Student: The target is a YCII-related domain-containing protein from Alphaproteobacteria, possibly just one domain of it.

Its sequence is: MKYGLFIYEDESLYGLDEAGPKIQEIVGKHMAFSQELGEACTGGAGLMSTATATTVRKSGGKKTVHDGPFAEAREQLGGFYLIEAADIDEAIEIAKKVPILQDGAIEIRPLVGE

The starting binder is a nanobody: QVQLVESGGGMVQPGGSLRLSCAASGFTVSDHFMSWVRRAPGKGPEWVSTINPKTGTTPYADSVKGRFTISRDNAKNTLYLQMNSLKPEDTALYYCAKLSIDESGLTFYWGQGTQVTVSS

Predicted starting complex, target first:
Amino acid sequence: MKYGLFIYEDESLYGLDEAGPKIQEIVGKHMAFSQELGEACTGGAGLMSTATATTVRKSGGKKTVHDGPFAEAREQLGGFYLIEAADIDEAIEIAKKVPILQDGAIEIRPLVGE
Amino acid sequence: QVQLVESGGGMVQPGGSLRLSCAASGFTVSDHFMSWVRRAPGKGPEWVSTINPKTGTTPYADSVKGRFTISRDNAKNTLYLQMNSLKPEDTALYYCAKLSIDESGLTFYWGQGTQVTVSS
């Protein structure tokens, strides 16, 4: 069964320096985690900061565009994995191993059609 | 074709030193995030250190800070891990890893690993 693991963190932890030590640390930890995940990983990506985000919104049949993320939250989507797991219990155990440097969350969602 | 070949592992007494090498081909080491990761017997992978292509800053896992140094030699296209004051708990298979970004998203590349054994 396939699941999405959606990673939320307060990106201010990483500061404005894309090459800072916190960024290097989290990148390295995800590199380590990916070895353990192995063939269970069927996809994934890290996302650039919300400063690069653009939101297209449809409301009342009309589409509008604005800079910034859709959600006005302290913890923002920073990346995701697509995984193969036997059930939600296995997906939870995998999610517990996803690197997060401080506060954050992993939202687990079954994929449609799986 | 990306290839990573680790070497320099071996047996050493506690307090000893080793330098691991990771010879890279198919890409330029200085253009990418490169990491050392280790797997102790019966354990999952543990991040050791990362080097950023743009800065001199190199973070380390708490367990190795002050003892290990990551570096690279751009002329030889090689990543290094200098390991000093080795302890029995440093016994592990050490891997070199590369991050790639392409159409499919983030892709991680691994070498075969080199064994380090620290025993008294």

Where on the target does it sit?

Tutor: Mainly along a helical stretch from P21 to E36, with loop residues E18 and A19 and the strand from G44 to G46 completing the site. Both chains are numbered sequentially, without an antibody scheme. Every structure and binding outcome here comes from computation, not measurement.

At the start, the binder's CDR2 gathers around target Q24, while its CDR3 reaches target M31 and the strand. Framework residues such as P45, W47 and W110 also lie against the helix.

Student: What happens in the first round, with F33Y in CDR1?

Tutor: Predicted affinity increases, and this becomes the current lead. Both rings rest against target Q24 and V27, while binder T50 loses its hydrogen bond to the Q24 backbone. Tyrosine adds a polar hydroxyl to the ring, but these contacts don't explain the gain.

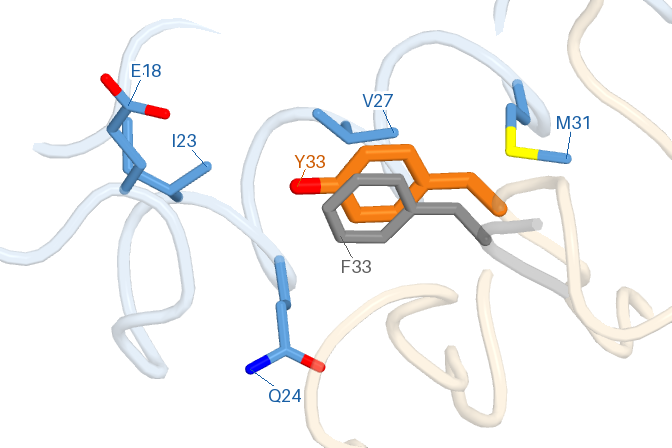
F33Y near target E18, Q24 and V27, with the old side chain gray, the new one orange and target residues blue. Throughout, dashed lines are the polar contacts of just the one model drawn; only those that persist from model to model count as bonds in the text.

Student: What about G105F in CDR3?

Tutor: It scores below the current lead, so glycine stays. Glycine only grazes target G44, whereas phenylalanine lies against target G43. The loop may need glycine's flexibility more than it needs a bulky side chain here.

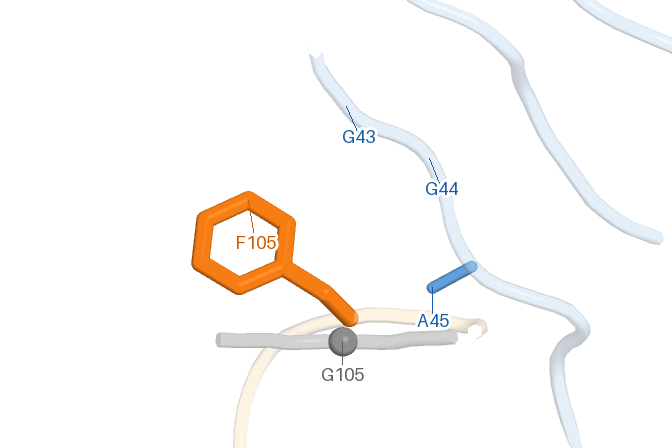
G105F beside target G43, G44 and A45.

Student: And L99I, in the same loop?

Tutor: Predicted affinity is about the same, and leucine is kept. Either isomer contacts target M31. Around that methionine, binder A97 gains contact and binder S35 loses it, while binder Y33 and T50 gain hydrogen bonds to the backbones of target E18 and Q24. The rearrangement brings no net advantage.

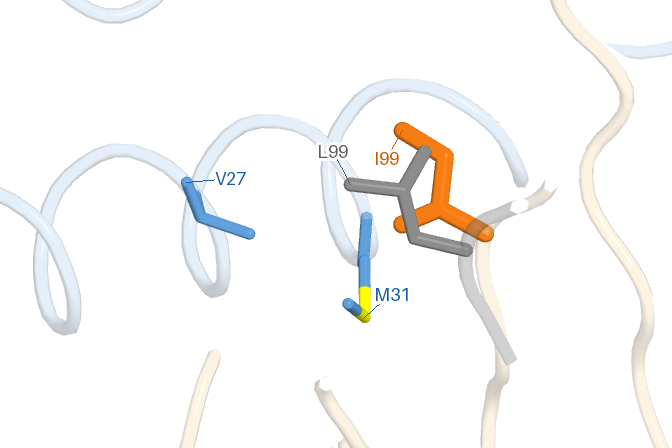
L99I with target V27 and M31.

Student: How does Y33H fare?

Tutor: It is predicted to weaken binding, so tyrosine remains. Histidine keeps contact with target V27 but not Q24, perhaps because its smaller ring covers less of the helix. New contacts from binder P59 to target E25 and binder W110 to target S34 don't make up the difference.

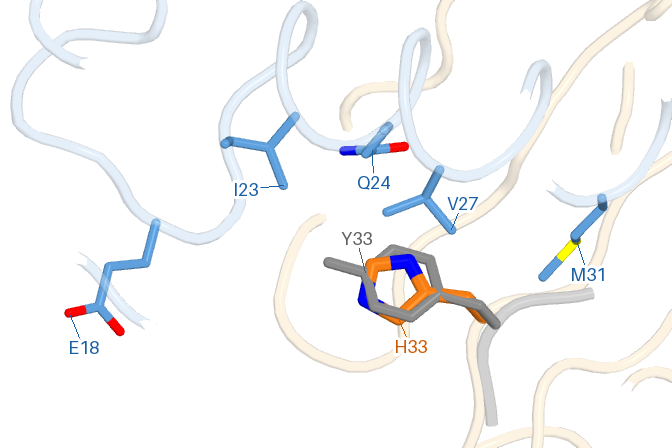
Y33H among target E18, Q24 and V27.

Student: What does T50S do in CDR2?

Tutor: It gives a predicted loss and is set aside. Threonine sits against target Q24, and serine lacks its methyl group. This variant cannot be placed reliably on the target, so there are no new contacts to interpret.

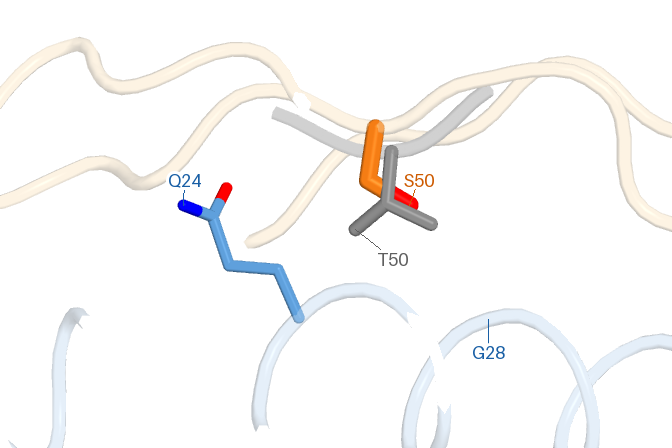
T50S alongside target Q24 and G28.

Student: And N52S, also in CDR2?

Tutor: That replacement is expected to enhance affinity, and it joins Y33 in the current lead. Like asparagine, serine touches target A19 and Q24 and hydrogen-bonds to Q24 through its own backbone.

The differences lie elsewhere. Binder Y33 gains a hydrogen bond to the backbone of target E18, binder T50 regains its bond to the Q24 backbone, and binder K54 reaches E18, although binder W110 leaves target M31. A smaller side chain may let its neighbors settle closer.

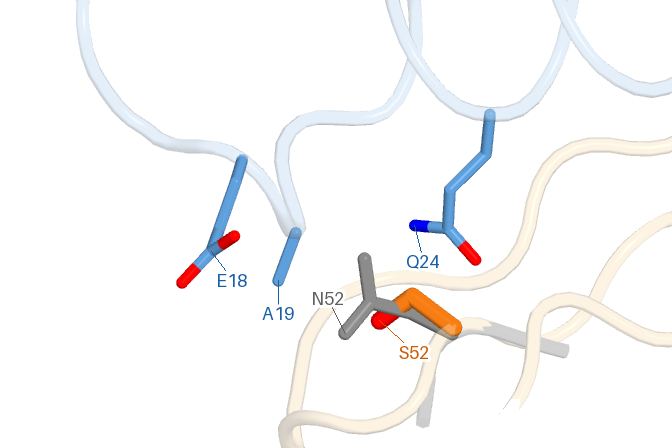
N52S with target E18, A19 and Q24.

Student: From there, what comes of Y33N?

Tutor: Predicted affinity decreases sharply, and tyrosine stays. Asparagine still touches target V27 but makes no hydrogen bond to the E18 backbone. Binder S52 and K54 also lose their contacts with target A19 and E18. Asparagine is probably too short to span the target's helix and loop.

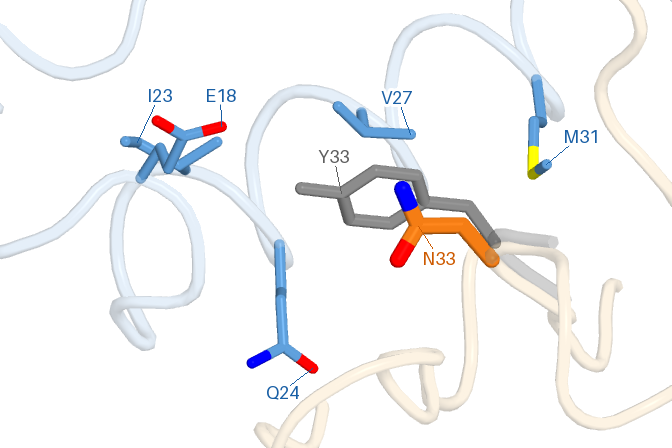
Y33N near target E18, Q24 and V27.

Student: What about T50S on this lead?

Tutor: It scores far below the current lead, which keeps threonine. Threonine presses against target Q24 and hydrogen-bonds to its backbone, while serine only brushes Q24 and G28. Binder K54 loses target E18, and binder L106 loses its backbone bond with target G44 and its contact with A45. Both side chains carry a hydroxyl, so threonine's methyl plausibly fills space and holds that hydroxyl in position.

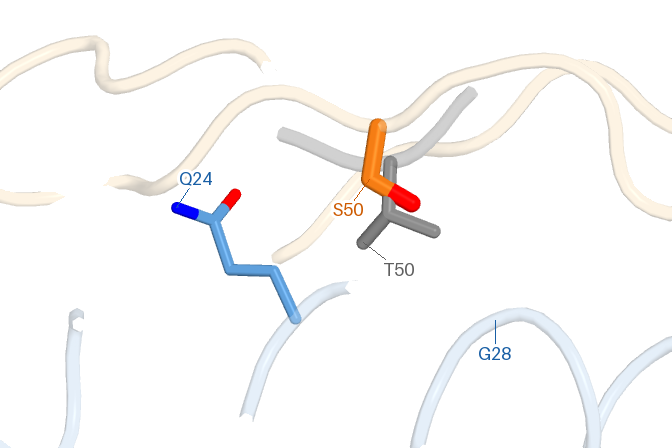
T50S next to target Q24 and G28.

Student: How does F108R in CDR3 turn out?

Tutor: It is expected to reduce affinity and isn't carried forward. Phenylalanine lies against target M31 and S34. Arginine touches S34 and adds a hydrogen bond to it, but gives up M31. The polar bond seems a poor trade for nonpolar contact with methionine.

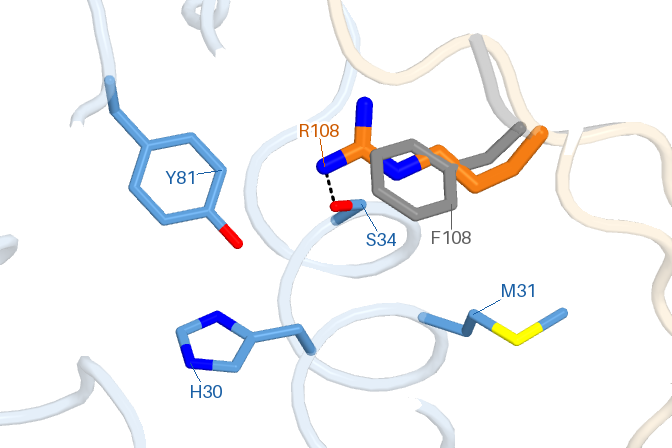
F108R among target H30, M31, S34 and Y81.

Student: What is the result of Y33L?

Tutor: A predicted loss, leaving the current lead as it is. Leucine retains target V27 but has no hydroxyl for the E18 backbone. Binder S52 loses its contact with target A19 and its backbone bond to Q24, and binder K54 loses E18. Hydrophobic contact alone appears insufficient here.

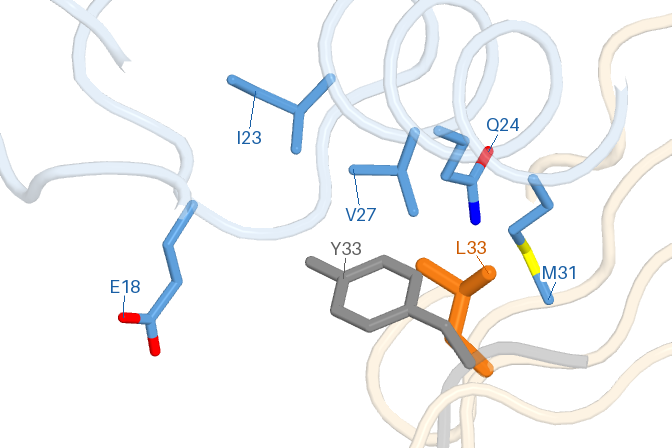
Y33L beside target E18, Q24 and V27.

Student: And Y33M?

Tutor: This too scores below the current lead and is dropped. Methionine reaches both target Q24 and V27, yet the bond to the E18 backbone goes. Binder S52 again loses target A19 and its bond to Q24, suggesting that position 33 helps seat CDR2.

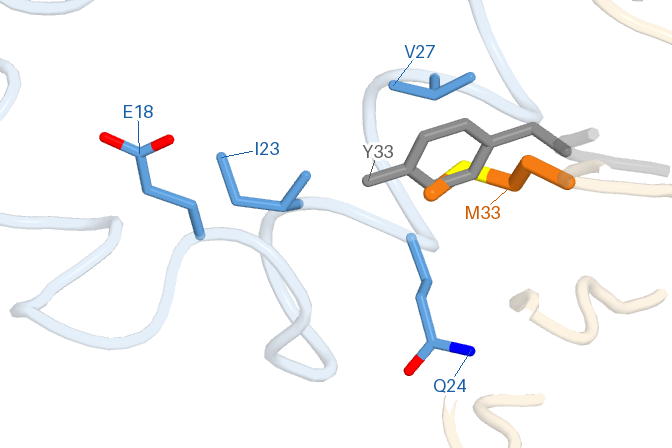
Y33M with target E18, I23, Q24 and V27.

Student: What happens with L106D in CDR3?

Tutor: Predicted affinity hardly moves, so leucine remains. Both residues touch target A45 and form a backbone-to-backbone hydrogen bond with target G44. Aspartate trades packing against G44 for a hydrogen bond to the backbone of target G46. The strand's available backbone may explain why a polar side chain is tolerated.

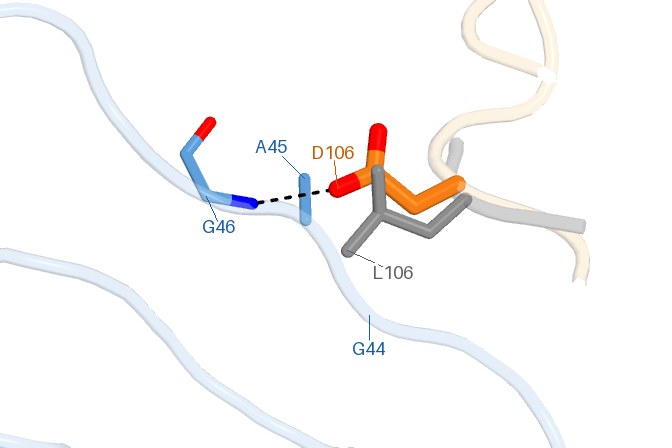
L106D along target G44, A45 and G46.

Student: How about F108V?

Tutor: It is predicted to strengthen binding, so the current lead now carries Y33, S52 and V108. Valine keeps target M31 and lets go of S34, while binder W110 returns to M31. A compact nonpolar residue may leave the tryptophan more room. The gain comes despite lost contacts from binder S52 to target A19 and binder Y95 to target Q35, and the loss of binder L106's backbone bond with target G44.

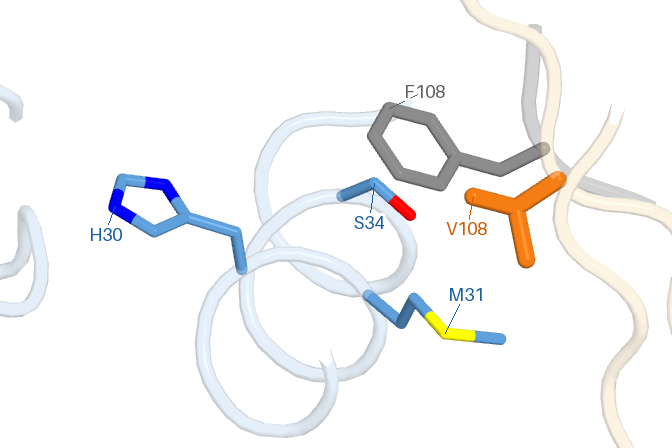
F108V near target H30, M31 and S34.

Student: What does S52Y do?

Tutor: It scores level with the current lead, and serine is kept. Tyrosine preserves the contact and backbone hydrogen bond with target Q24 and adds contact with A19. A large ring is therefore tolerated, so small size alone can't account for serine's earlier advantage over asparagine.

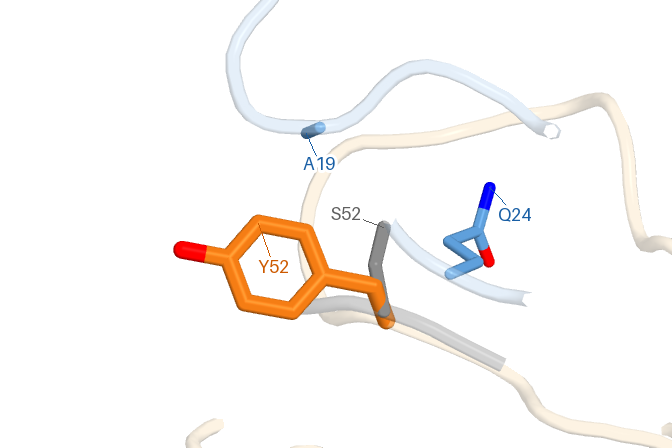
S52Y beside target A19 and Q24.

Student: And T55R, further along CDR2?

Tutor: There is no clear predicted change, and threonine stays. Either side chain only skims target A19, which suggests a peripheral position. Binder S52 gains contact with A19 and a hydrogen bond to target Q24, while binder Y33 loses Q24 and binder K54 loses its salt bridge with target E18.

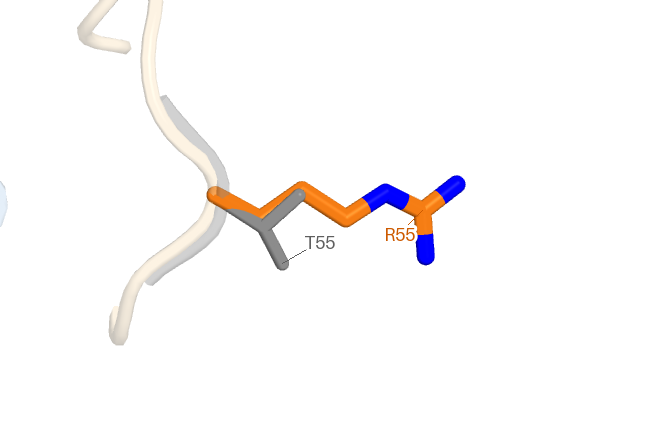
T55R, with no target residue near enough to be drawn.

Student: What comes of Y33E?

Tutor: Predicted affinity decreases, so tyrosine is retained. Glutamate gives up the bond to target E18 and the contacts with Q24 and V27, and scarcely reaches M31. Binder T50 and S52 also lose their hydrogen bonds to Q24. A negative charge probably sits poorly between the target's nonpolar V27 and acidic E18.

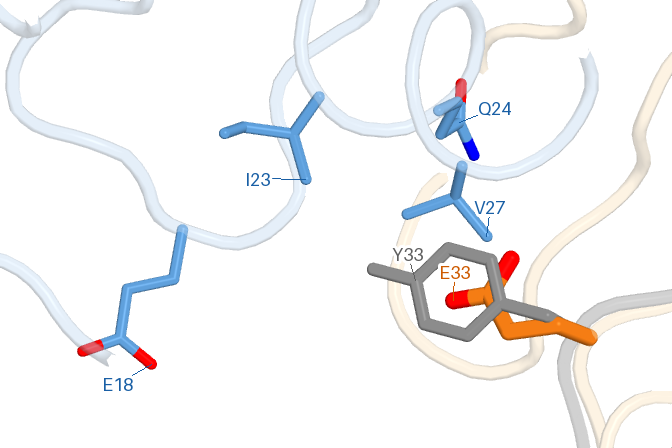
Y33E among target E18, I23, Q24 and V27.

Student: How does P59A in CDR2 compare?

Tutor: It scores about even with the current lead, which keeps proline. Alanine touches the same target residues, P21, Q24 and E25, so the ring seems dispensable. Binder S52 and T57 lose their backbone bonds to Q24 and binder K54 loses its salt bridge, while binder L106 regains its bond with target G44.

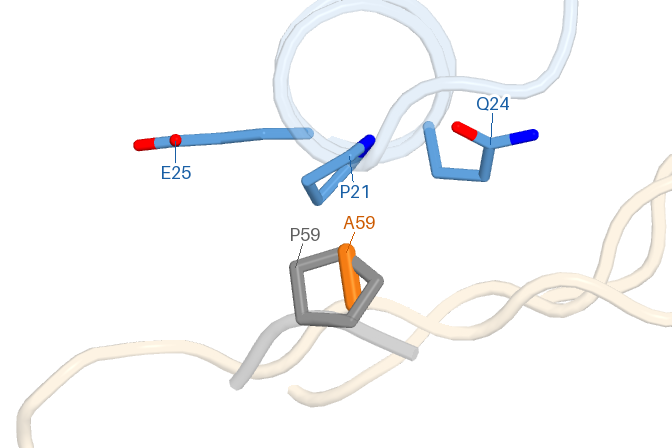
P59A with target P21, Q24 and E25.

Student: What about L99I on the current lead?

Tutor: This time it brings a large predicted loss, and leucine stays. Leucine rests against target M31, but the isoleucine variant has no dependable modelled placement. The same replacement is neutral before N52S and F108V. Perhaps branching near the backbone fits less well once valine shares M31, though no contacts confirm that.

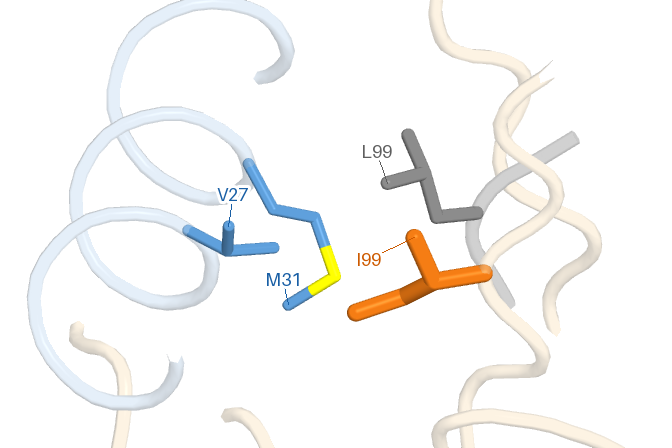
L99I beside target V27 and M31.

Student: And P59D?

Tutor: Predicted affinity is essentially unchanged, so proline remains. Aspartate keeps target Q24, loses the packing with P21 and E25, and puts its negative charge near that of E25. Binder K54's salt bridge and binder S52's backbone bond also go. New contacts, including binder Y33 with target I23 and binder L106's backbone bond with target G44, may offset these costs.

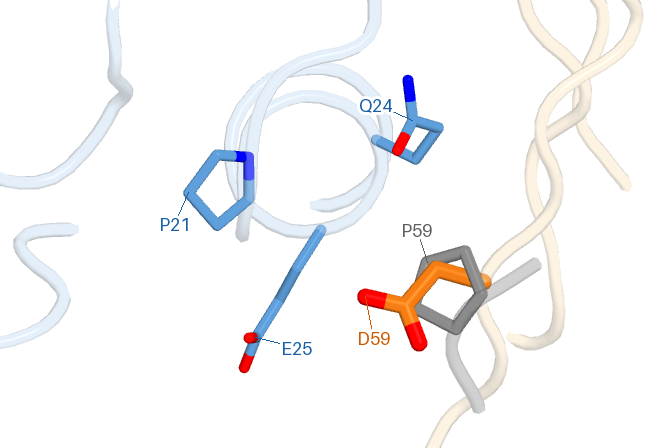
P59D near target P21, Q24 and E25.

Student: Which design is best overall?

Tutor: The one carrying F33Y, N52S and F108V. It scores far above the start, and its interface is predicted with moderate confidence.

Its sequence is: QVQLVESGGGMVQPGGSLRLSCAASGFTVSDHYMSWVRRAPGKGPEWVSTISPKTGTTPYADSVKGRFTISRDNAKNTLYLQMNSLKPEDTALYYCAKLSIDESGLTVYWGQGTQVTVSS

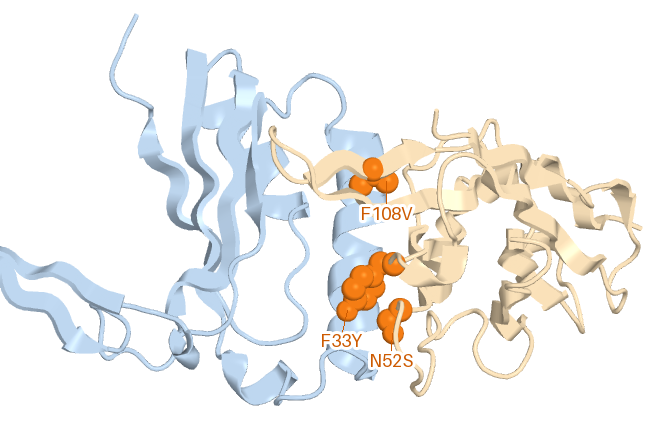
The whole final complex, with the target pale blue, the binder pale orange and the side chains changed by F33Y, N52S and F108V as orange spheres.

Student: So what does this target want from a binder?

Tutor: The predictions favor a hydrogen-bonded patch around target E18 and Q24 and a nonpolar patch around target M31, supported by the binder's framework residues V37, P45 and W47 along the helix.

For the first patch, they favor tyrosine at binder position 33, whose ring covers target Q24 and V27 while its hydroxyl can reach the E18 backbone. They also favor threonine at 50, and serine over asparagine at 52, where tyrosine does about as well as serine. For the second, they favor leucine at 99 and compact, nonpolar valine at 108, with binder W110 also on the methionine.

Binder positions 55, 59 and 106 tolerate the replacements tried, even charged ones, without predicted benefit. The predictions argue against histidine, asparagine, leucine, methionine or glutamate at 33, serine at 50, phenylalanine at 105 and arginine at 108, and against isoleucine at 99 once S52 and V108 are in place.